How does a small protein grip a surface that is part oil and part salt? On this target, the molecular chaperone DnaJ from an unclassified Thalassotalea (the sequence may be a single domain), strands and a helix present hydrophobic side chains among charged and polar ones. The binder, a nanobody, has to accommodate both kinds. All structures and outcomes here are computed, and none comes from a measurement.

Target: MKKLIPIPLLFSCVIPICFANNSIGFDSVADALSSLKEKQGTSFRTYSGWTVVNYTEDNYFVLWSFTPKSHAAHPSAIKRVLIENGNRFFINSSTLCQAEQQACEQLKTQIRNSNNDIYKVMDGDLSG

Starting nanobody: QVQLVESGGGLVQAGGTLKLSCAASGSNYMFLVMAWYRQAPGKQRELVASISVLGRIYYADSVKGRFTISKDNAENTLYLRMNSLKPEDTAVYYCKASDFRSDEFVDYWGQGTQVTVSS

Modelled complex:
């Protein structure tokens, strides 16, 4: 009697998890990275073991970050799509975290903070 | 390492035109925003204009309609075309670039170029 899953699977599919499960467009961090290595027009850089990939698609700027092995939330992939729509700028941010729950929650907080910093820089709130 | 080098400053009469350039050298960077700042003697440094990787442009009210910011992505060079210059535009002009690394920003500044507008 180990298949009492109807309600949990239903709820996990409905709202946040369905979007999170396919939000970066890949089933795993490794698949995302392999696909980006085959993609033309990308720029790969490394900072403190992080792999950072950026490219432009139509009117969007796409920025990927991949955790290093030393990161508590490794492996994780963060996709940021930077979008200008009329007079407004916003970030569509998606994360696939394949680590234990506490590390993934800490990573989500880190990403929220850095996204706020991107908003400040992109909207001209430059305190230099 | 990244270096920003400004050029194009000088002495010009009021009503004149100057074009500033900021060339970025080095590698391993991706600038989300580049900007021009200026600092007049005895004043705080102020933002003049900025341009984002998406082409979003900002101008300070004091320069709107007179100054034009642009970027040549192929040459990785930032420009500021300054028309209808006034003595109040006299300042050292600085180029700033905001590089996004993994999950943090690193800001680079040029050494500055002097613009002097005589009445």
């Amino acid at each position: 009697m180990k298949k009492l899953i109807p309600i949990p699977l239903l709820f996990s599919c409905v709202i946040p998890i369905c979007f999170a499960n396919n939000s970066i467009g890949f089933d795993s961090v490794a698949d995302a990275l392999s696909s980006l290595k085959e993609k033309q027009g990308t720029s790969f850089r490394t900072y403190s073991g992080w792999t950072v990939v950026n490219y432009t698609e139509d009117n969007y700027f796409v920025l990927w970050s991949f955790t290093p092995k030393s990161h508590a939330a490794h492996p994780s992939a963060i996709k940021r799509v930077l979008i200008e729509n009329g007079n407004r700028f916003f970030i569509n941010s998606s994360t696939l975290c394949q680590a234990e729950q506490q590390a993934c929650e800490q990573l989500k907080t880190q990403i929220r903070n850095s996204n706020n910093d991107i908003y400040k820089v992109m909207d001209g709130d430059l305190s230099g | 390492q990244v270096q920003l080098v400004e050029s194009g400053g000088g002495l010009v009469q009021a009503g004149g035109t100057l074009k500033l350039s900021c060339a970025a050298s080095g590698s391993n960077y991706m600038f989300l925003v580049m900007a021009w700042y200026r600092q007049a003697p005895g004043k705080q440094r102020e933002l003049v204009a900025s341009i984002s990787v998406l082409g979003r442009i900002y101008y300070a009210d004091s320069v709107k309609g007179r100054f034009t910011i642009s970027k040549d992505n192929a040459e990785n060079t930032l420009y500021l075309r300054m028309n209808s210059l006034k003595p109040e535009d006299t300042a050292v002009y600085y180029c700033k670039a905001s590089d996004f690394r993994s999950d943090e920003f690193v800001d680079y500044w040029g050494q500055g170029t002097q613009v002097t507008v005589s009445s």

Numbering runs sequentially along each chain and follows no antibody scheme. Substitutions are always in the binder, and each variant is compared with the parent sequence, the best design so far.

True or false: Tyr29Glu/Met30Val/Asp103Glu would favor binding over the starting design. In CDR1, Tyr29 grazes the target's Arg45 and Tyr47, and Met30 rests on its Phe61. In CDR3, Asp103 forms a salt bridge with target Arg80 and hydrogen bonds with Gln110 and Ser114.

Prediction: true, and this becomes the parent sequence. Glu29 pairs with target Arg45, and Val30 touches target Asn54 as well as Phe61. The longer Glu103 keeps its salt bridge while reaching target Trp50 and Ser65. Added charge pairing and reach may both help, though their shares cannot be separated.

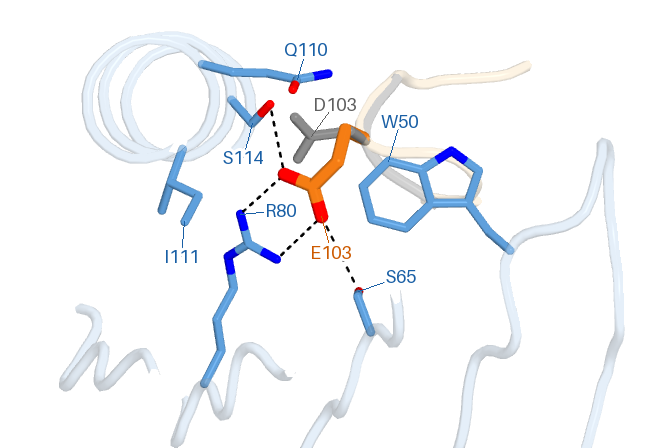
Asp103Glu near target Trp50, Ser65, Arg80 and Ser114, with the old side chain gray, the new one orange and target residues blue. The close-ups each come from a single predicted structure, whose polar contacts are dashed; the discussion ignores those that don't recur across predictions.

Will Leu54Val/Asp99Arg/Phe100His let the binder engage the target more strongly? Leu54, in CDR2, lies against the target's Tyr60, Leu82, Ile83, Glu84 and Phe89. In CDR3, Asp99 pairs with target Arg45, and Phe100 packs against target Leu63, Arg80, Ser114 and Ile118.

Prediction: no, far less strongly. Val54 gives up target Tyr60 and Ile83, Arg99 finds no steady partner, and His100 leaves target Arg80 while hydrogen bonding to Ser114. Thinner hydrophobic packing is a plausible cause.

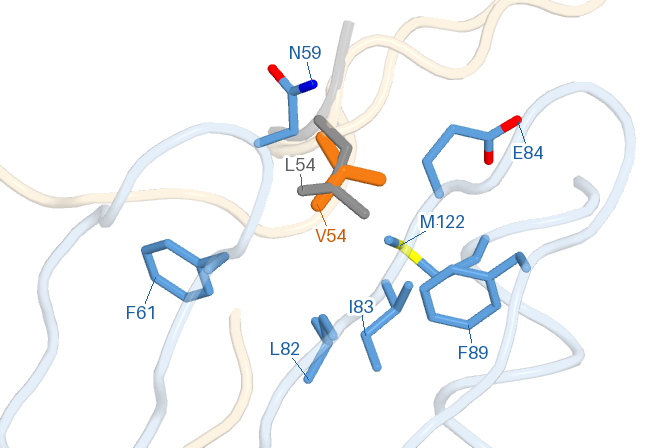
Leu54Val beside target Leu82, Ile83, Glu84 and Phe89.

Where does Leu54Met/Asp99Tyr/Glu103Gln stand relative to the parent sequence? It replaces the same leucine and aspartate, along with the glutamate paired with target Arg80.

Prediction: behind it. Met54 shifts toward target Asn59 and Phe61, away from Leu82 and Phe89, and Tyr99 leans on target Tyr47. Gln103 still hydrogen bonds to target Arg80, but a neutral amide cannot form a salt bridge, which may be part of the cost.

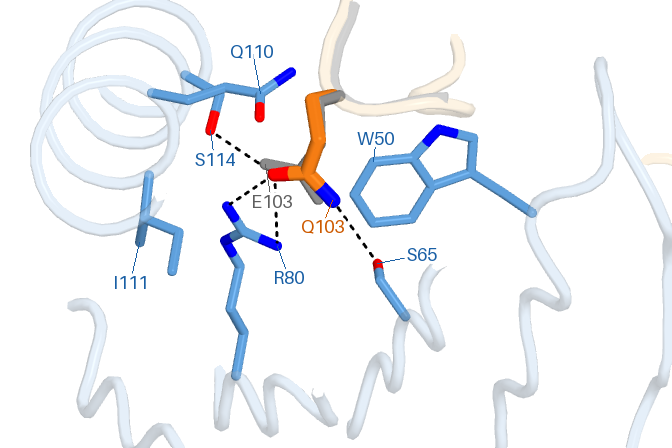
Glu103Gln among target Trp50, Ser65, Arg80 and Ser114.

What is the binding outcome of Leu54Phe/Lys96Ser/Arg101Lys? Leu54 occupies the patch around target Leu82 and Phe89, Lys96 has no steady target contact, and Arg101 lies on target Tyr47.

Prediction: a reduction. Ser96 stays out of contact, Lys101 keeps target Tyr47, and Phe54 adds target Phe61 and Met122. However, the binder's Val33 and Ser52 lose that methionine, so the ring may be displacing its neighbors.

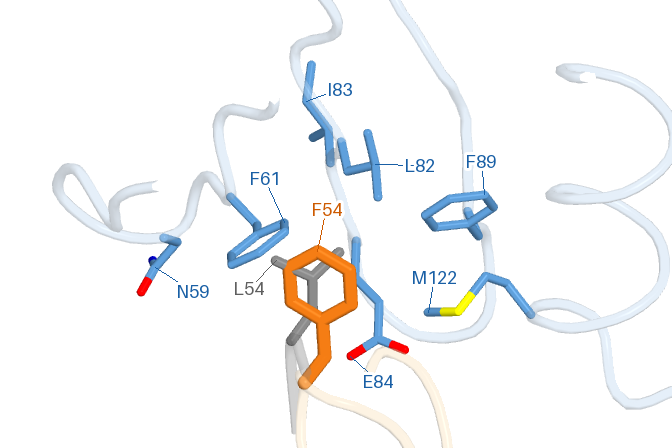
Leu54Phe beside target Phe61, Leu82, Phe89 and Met122.

Does Leu32Gly/Leu54Phe/Tyr58Arg leave binding intact? Leu32, in CDR1, touches target Phe61 and Leu82, next to the patch under Leu54, while Tyr58 rests on target Leu126.

Prediction: no, it impairs binding severely. Phe54 again spreads widely and Arg58 hydrogen bonds to the backbone of target Asp123, but Gly32 hardly reaches the target. Removing a side chain there probably leaves a hydrophobic surface poorly covered.

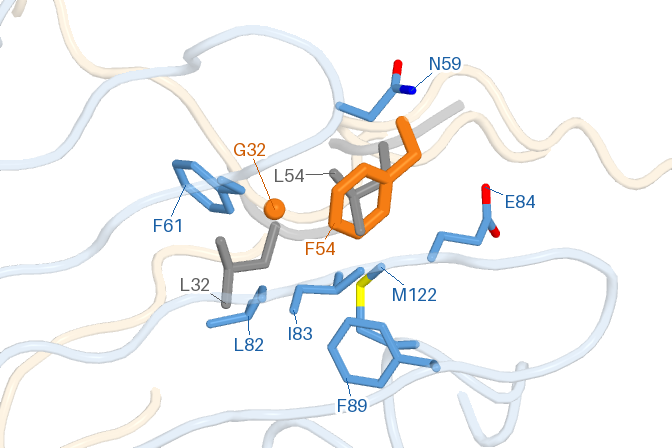
Leu54Phe and Leu32Gly near target Phe61, Leu82, Phe89 and Met122.

Does Tyr58Asp/Phe100Trp/Ser102Ile reduce affinity? Tyr58 touches target Leu126, and Phe100 sits between target Leu63 and Ile118. Ser102 lies on target Trp50 and hydrogen bonds to the backbone of Tyr47.

Prediction: yes, affinity seems to decrease. Asp58 loses contact, Trp100 finds no new partners despite its bulk, and Ile102 trades the hydrogen bond for packing on target Val52. The added hydrophobic surface apparently fails to repay the losses.

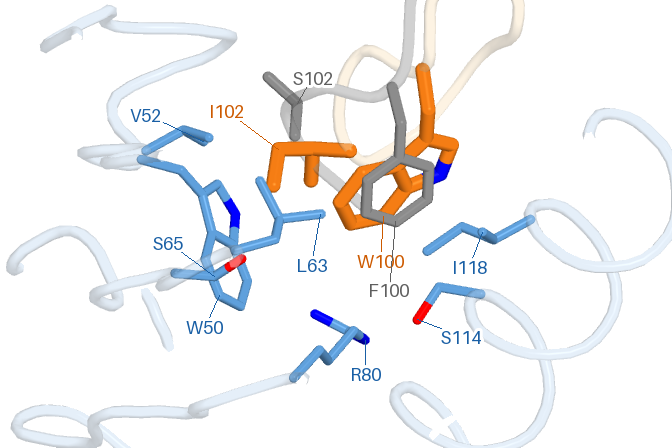
Phe100Trp and Ser102Ile near target Trp50, Val52, Leu63 and Ile118.

True or false: Asp99Val/Ser102Glu/Phe105Val would favor binding. Asp99 pairs with target Arg45, Ser102 meets target Tyr47 and Trp50, and Phe105 covers Asp117, Ile118 and Val121 on the target's helix.

Prediction: true, and this becomes the parent sequence. Val99 has no steady contact, so that salt bridge is dispensable here. Glu102 packs against both target rings, and Val105 keeps the helix contacts. The binder's Leu32 moves from target Phe61 and Leu82 to Ile118 and Val121, perhaps using room the smaller valine frees, though the contacts do not clearly explain the gain.

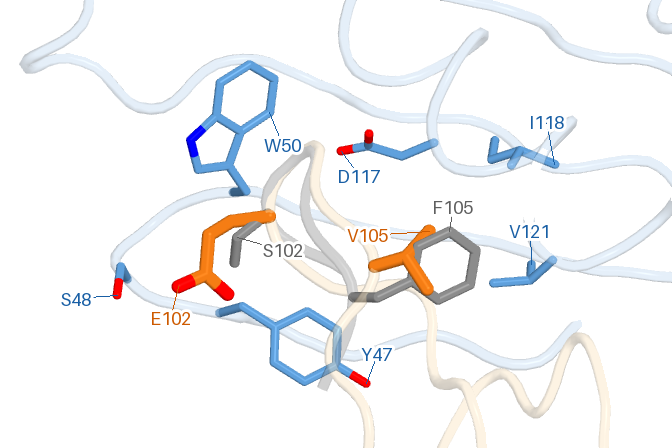
Phe105Val and Ser102Glu with target Tyr47, Trp50, Ile118 and Val121.

Will Val30Ile/Ser98Asp/Glu102Arg make the binder engage more strongly? Val30 touches target Asn54, Phe61 and Leu63, Ser98 touches target Val121, and Glu102 lies along target Tyr47 and Trp50.

Prediction: no, about as strongly, so the parent sequence stays. Ile30 exchanges target Leu63 for Arg45, while Asp98 and Arg102 keep their predecessors' partners. The tolerated charge reversal suggests that a long side chain matters more at 102 than the sign of its charge.

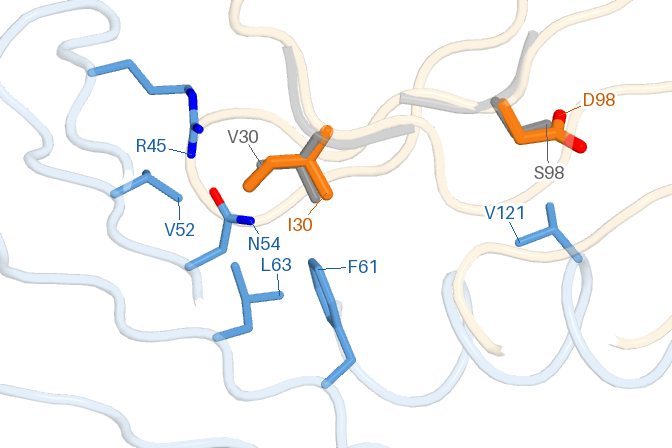
Val30Ile and Ser98Asp near target Arg45, Asn54, Phe61 and Val121.

Where does Ser52Asn/Phe100Leu/Glu104Ile stand against the parent sequence? Ser52 touches target Met122, Phe100 contacts target Val52, Leu63, Arg80 and Ile118, and Glu104 only brushes target Ser114.

Prediction: behind it. Asn52 adds a hydrogen bond to the backbone of target Met122, and Ile104 remains peripheral. Leu100 loses target Val52 and Arg80, suggesting that it fills this space less well than phenylalanine.

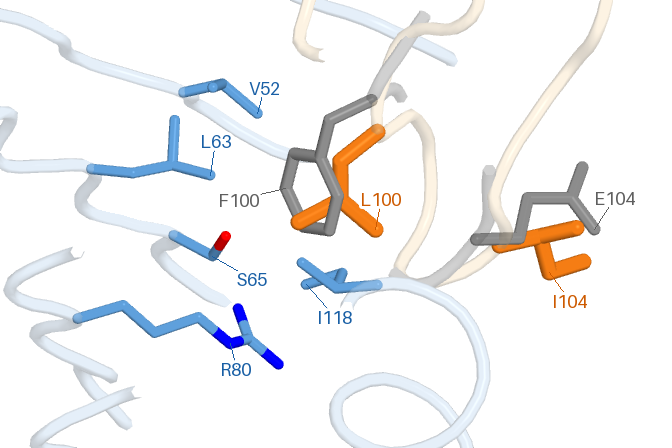
Phe100Leu among target Val52, Leu63, Arg80 and Ile118.

What does Val30Ser/Val33Phe/Val105Phe do to binding? Val30 sits by target Phe61 and Leu63, Val33 on target Val121 and Met122, and Val105 on target Asp117, Ile118 and Val121.

Prediction: a large reduction. Ser30 hydrogen bonds to target Asn54 but loses Leu63, Phe33 loses target Met122, and Phe105 loses target Asp117. The binder's Leu32 also leaves the helix, which the two rings may be crowding.

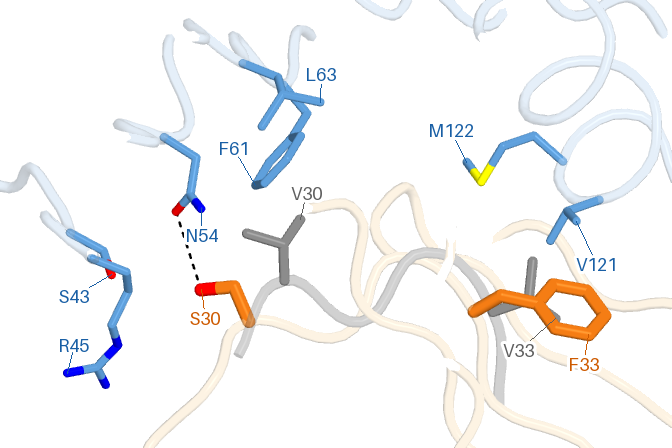
Val30Ser and Val33Phe near target Asn54, Phe61, Val121 and Met122.

Does Asn28Met/Leu32Gly/Glu103Tyr leave binding intact? Asn28 makes a backbone hydrogen bond with target Arg45, Leu32 packs against target Ile118 and Val121, and Glu103 bonds with target Ser65, Arg80 and Ser114.

Prediction: no, it impairs binding greatly. Met28 keeps the backbone bond, but Gly32 loses its helix packing. Tyr103 still touches target Trp50 and Gln110, without the links to Ser65 and Arg80. Both losses probably contribute.

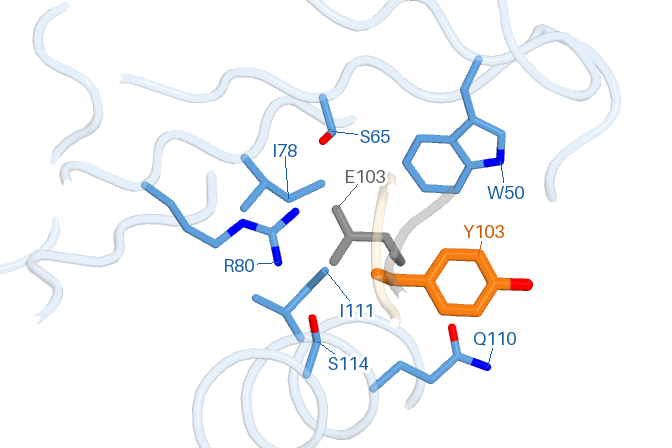
Glu103Tyr among target Trp50, Ser65, Arg80 and Gln110.

Does Leu32Gln/Arg56Asp/Ser98Ala lower affinity? Leu32 and Ser98 both touch target Val121, while Arg56, in CDR2, forms salt bridges with target Glu84 and Asp123.

Prediction: yes, affinity seems to fall sharply. The model cannot place this variant reliably, so its contacts are unknown. An acid facing acids and an amide on a hydrophobic surface are both plausible causes.

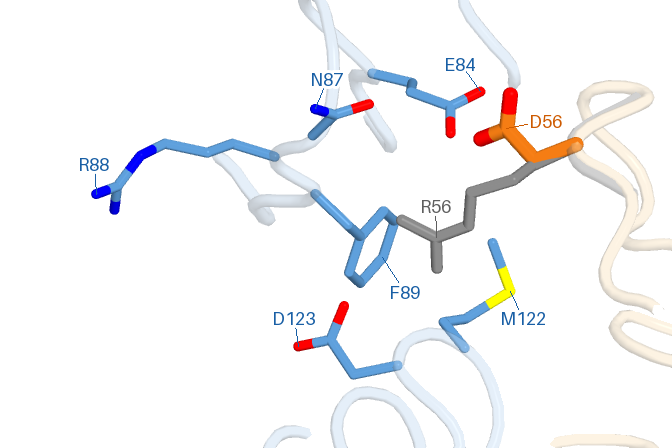
Arg56Asp near target Glu84 and Asp123, with the variant laid onto the parent's pose.

True or false: Leu32Phe/Arg101Tyr/Glu102Asp would favor binding. Leu32 rests on the target's helix, Arg101 on target Tyr47, and Glu102 on target Tyr47 and Trp50.

Prediction: false; it would strongly disfavor binding. Phe32 keeps target Ile118 but exchanges Val121 for Leu63 and Leu82. Tyr101 stays on target Tyr47, Asp102 adds a hydrogen bond to target Ser48, and the binder's Glu29 loses its bond to Tyr47. These changes do not readily explain so large a drop.

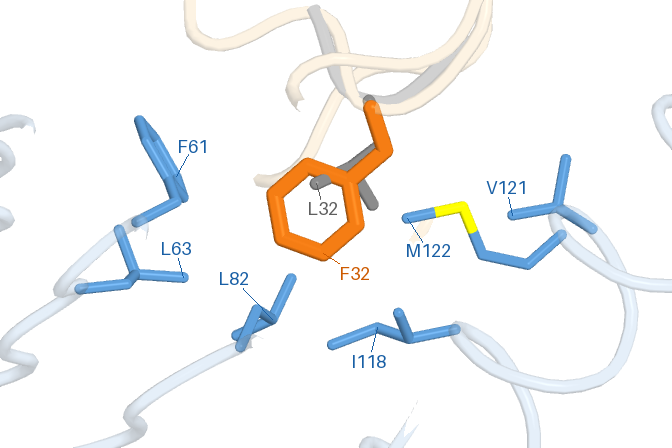
Leu32Phe among target Leu63, Leu82, Ile118 and Val121.

Will Leu32Tyr/Leu54Val/Glu102Leu give a stronger hold on the target? Leu32 contacts target Ile118 and Val121, Leu54 spans the target from Phe61 to Phe89 and Met122, and Glu102 meets target Tyr47 and Trp50.

Prediction: no, a much weaker one. Tyr32 leaves the helix for target Phe61 and Leu82, Val54 loses target Phe61, Ile83 and Met122, and Leu102 retains only target Trp50. Shape therefore seems to matter as well as hydrophobicity.

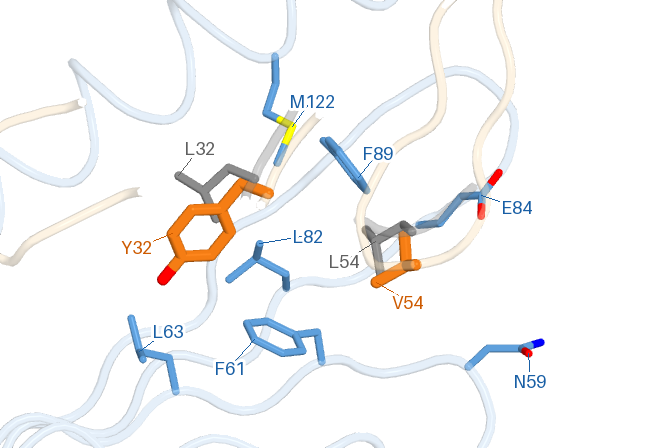
Leu54Val and Leu32Tyr near target Phe61, Leu82, Phe89 and Met122.

Where does Leu32Asp/Arg56Glu/Ser98Thr stand relative to the parent sequence? Leu32 and Ser98 lie against the target's helix, and Arg56 bridges target Glu84 and Asp123.

Prediction: far behind, with no dependable model of the complex. Burying Asp32 would be costly, and Glu56 would be expected to repel the target's acids, but neither effect is isolated.

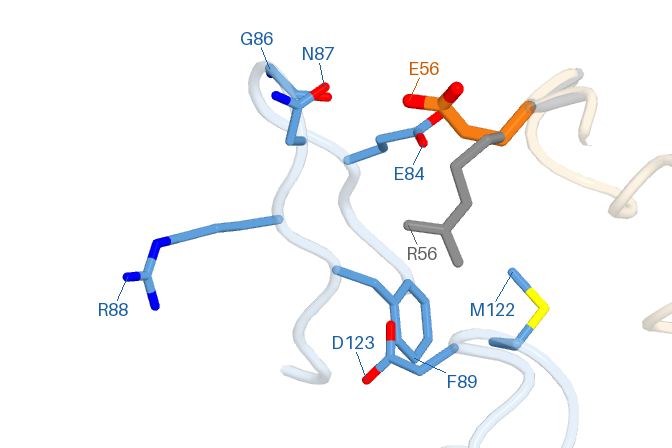
Arg56Glu near target Glu84 and Asp123, with the variant laid onto the parent's pose.

The best design overall carries Tyr29Glu/Met30Val/Asp99Val/Ser102Glu/Asp103Glu/Phe105Val. It is predicted to bind better than the start, and its interface is modelled with confidence.

Final nanobody: QVQLVESGGGLVQAGGTLKLSCAASGSNEVFLVMAWYRQAPGKQRELVASISVLGRIYYADSVKGRFTISKDNAENTLYLRMNSLKPEDTAVYYCKASVFREEEVVDYWGQGTQVTVSS

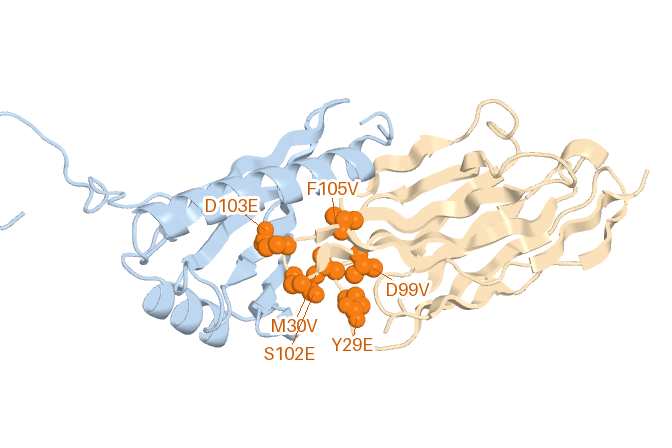
The final complex, with the target pale blue, the binder pale orange and side chains that differ from the start as orange spheres.

What, then, does this target want? The predictions favor a closely fitted hydrophobic center: binder Leu32 against target Ile118 and Val121, Leu54 among target Phe61, Leu82, Phe89 and Met122, and Phe100 between target Leu63 and Ile118. Compact aliphatic side chains suit binder positions 30, 33 and 105. Around this center, they favor Glu103 facing target Arg80, Arg56 facing target Glu84 and Asp123, and a long side chain of either charge at 102, along target Tyr47 and Trp50.

Because substitutions always come in groups, each preference is an inference. With that caution, the predictions argue against shrinking or enlarging the central hydrophobic side chains, putting polar groups at 32, placing an acid at 56, or removing the charge at 103.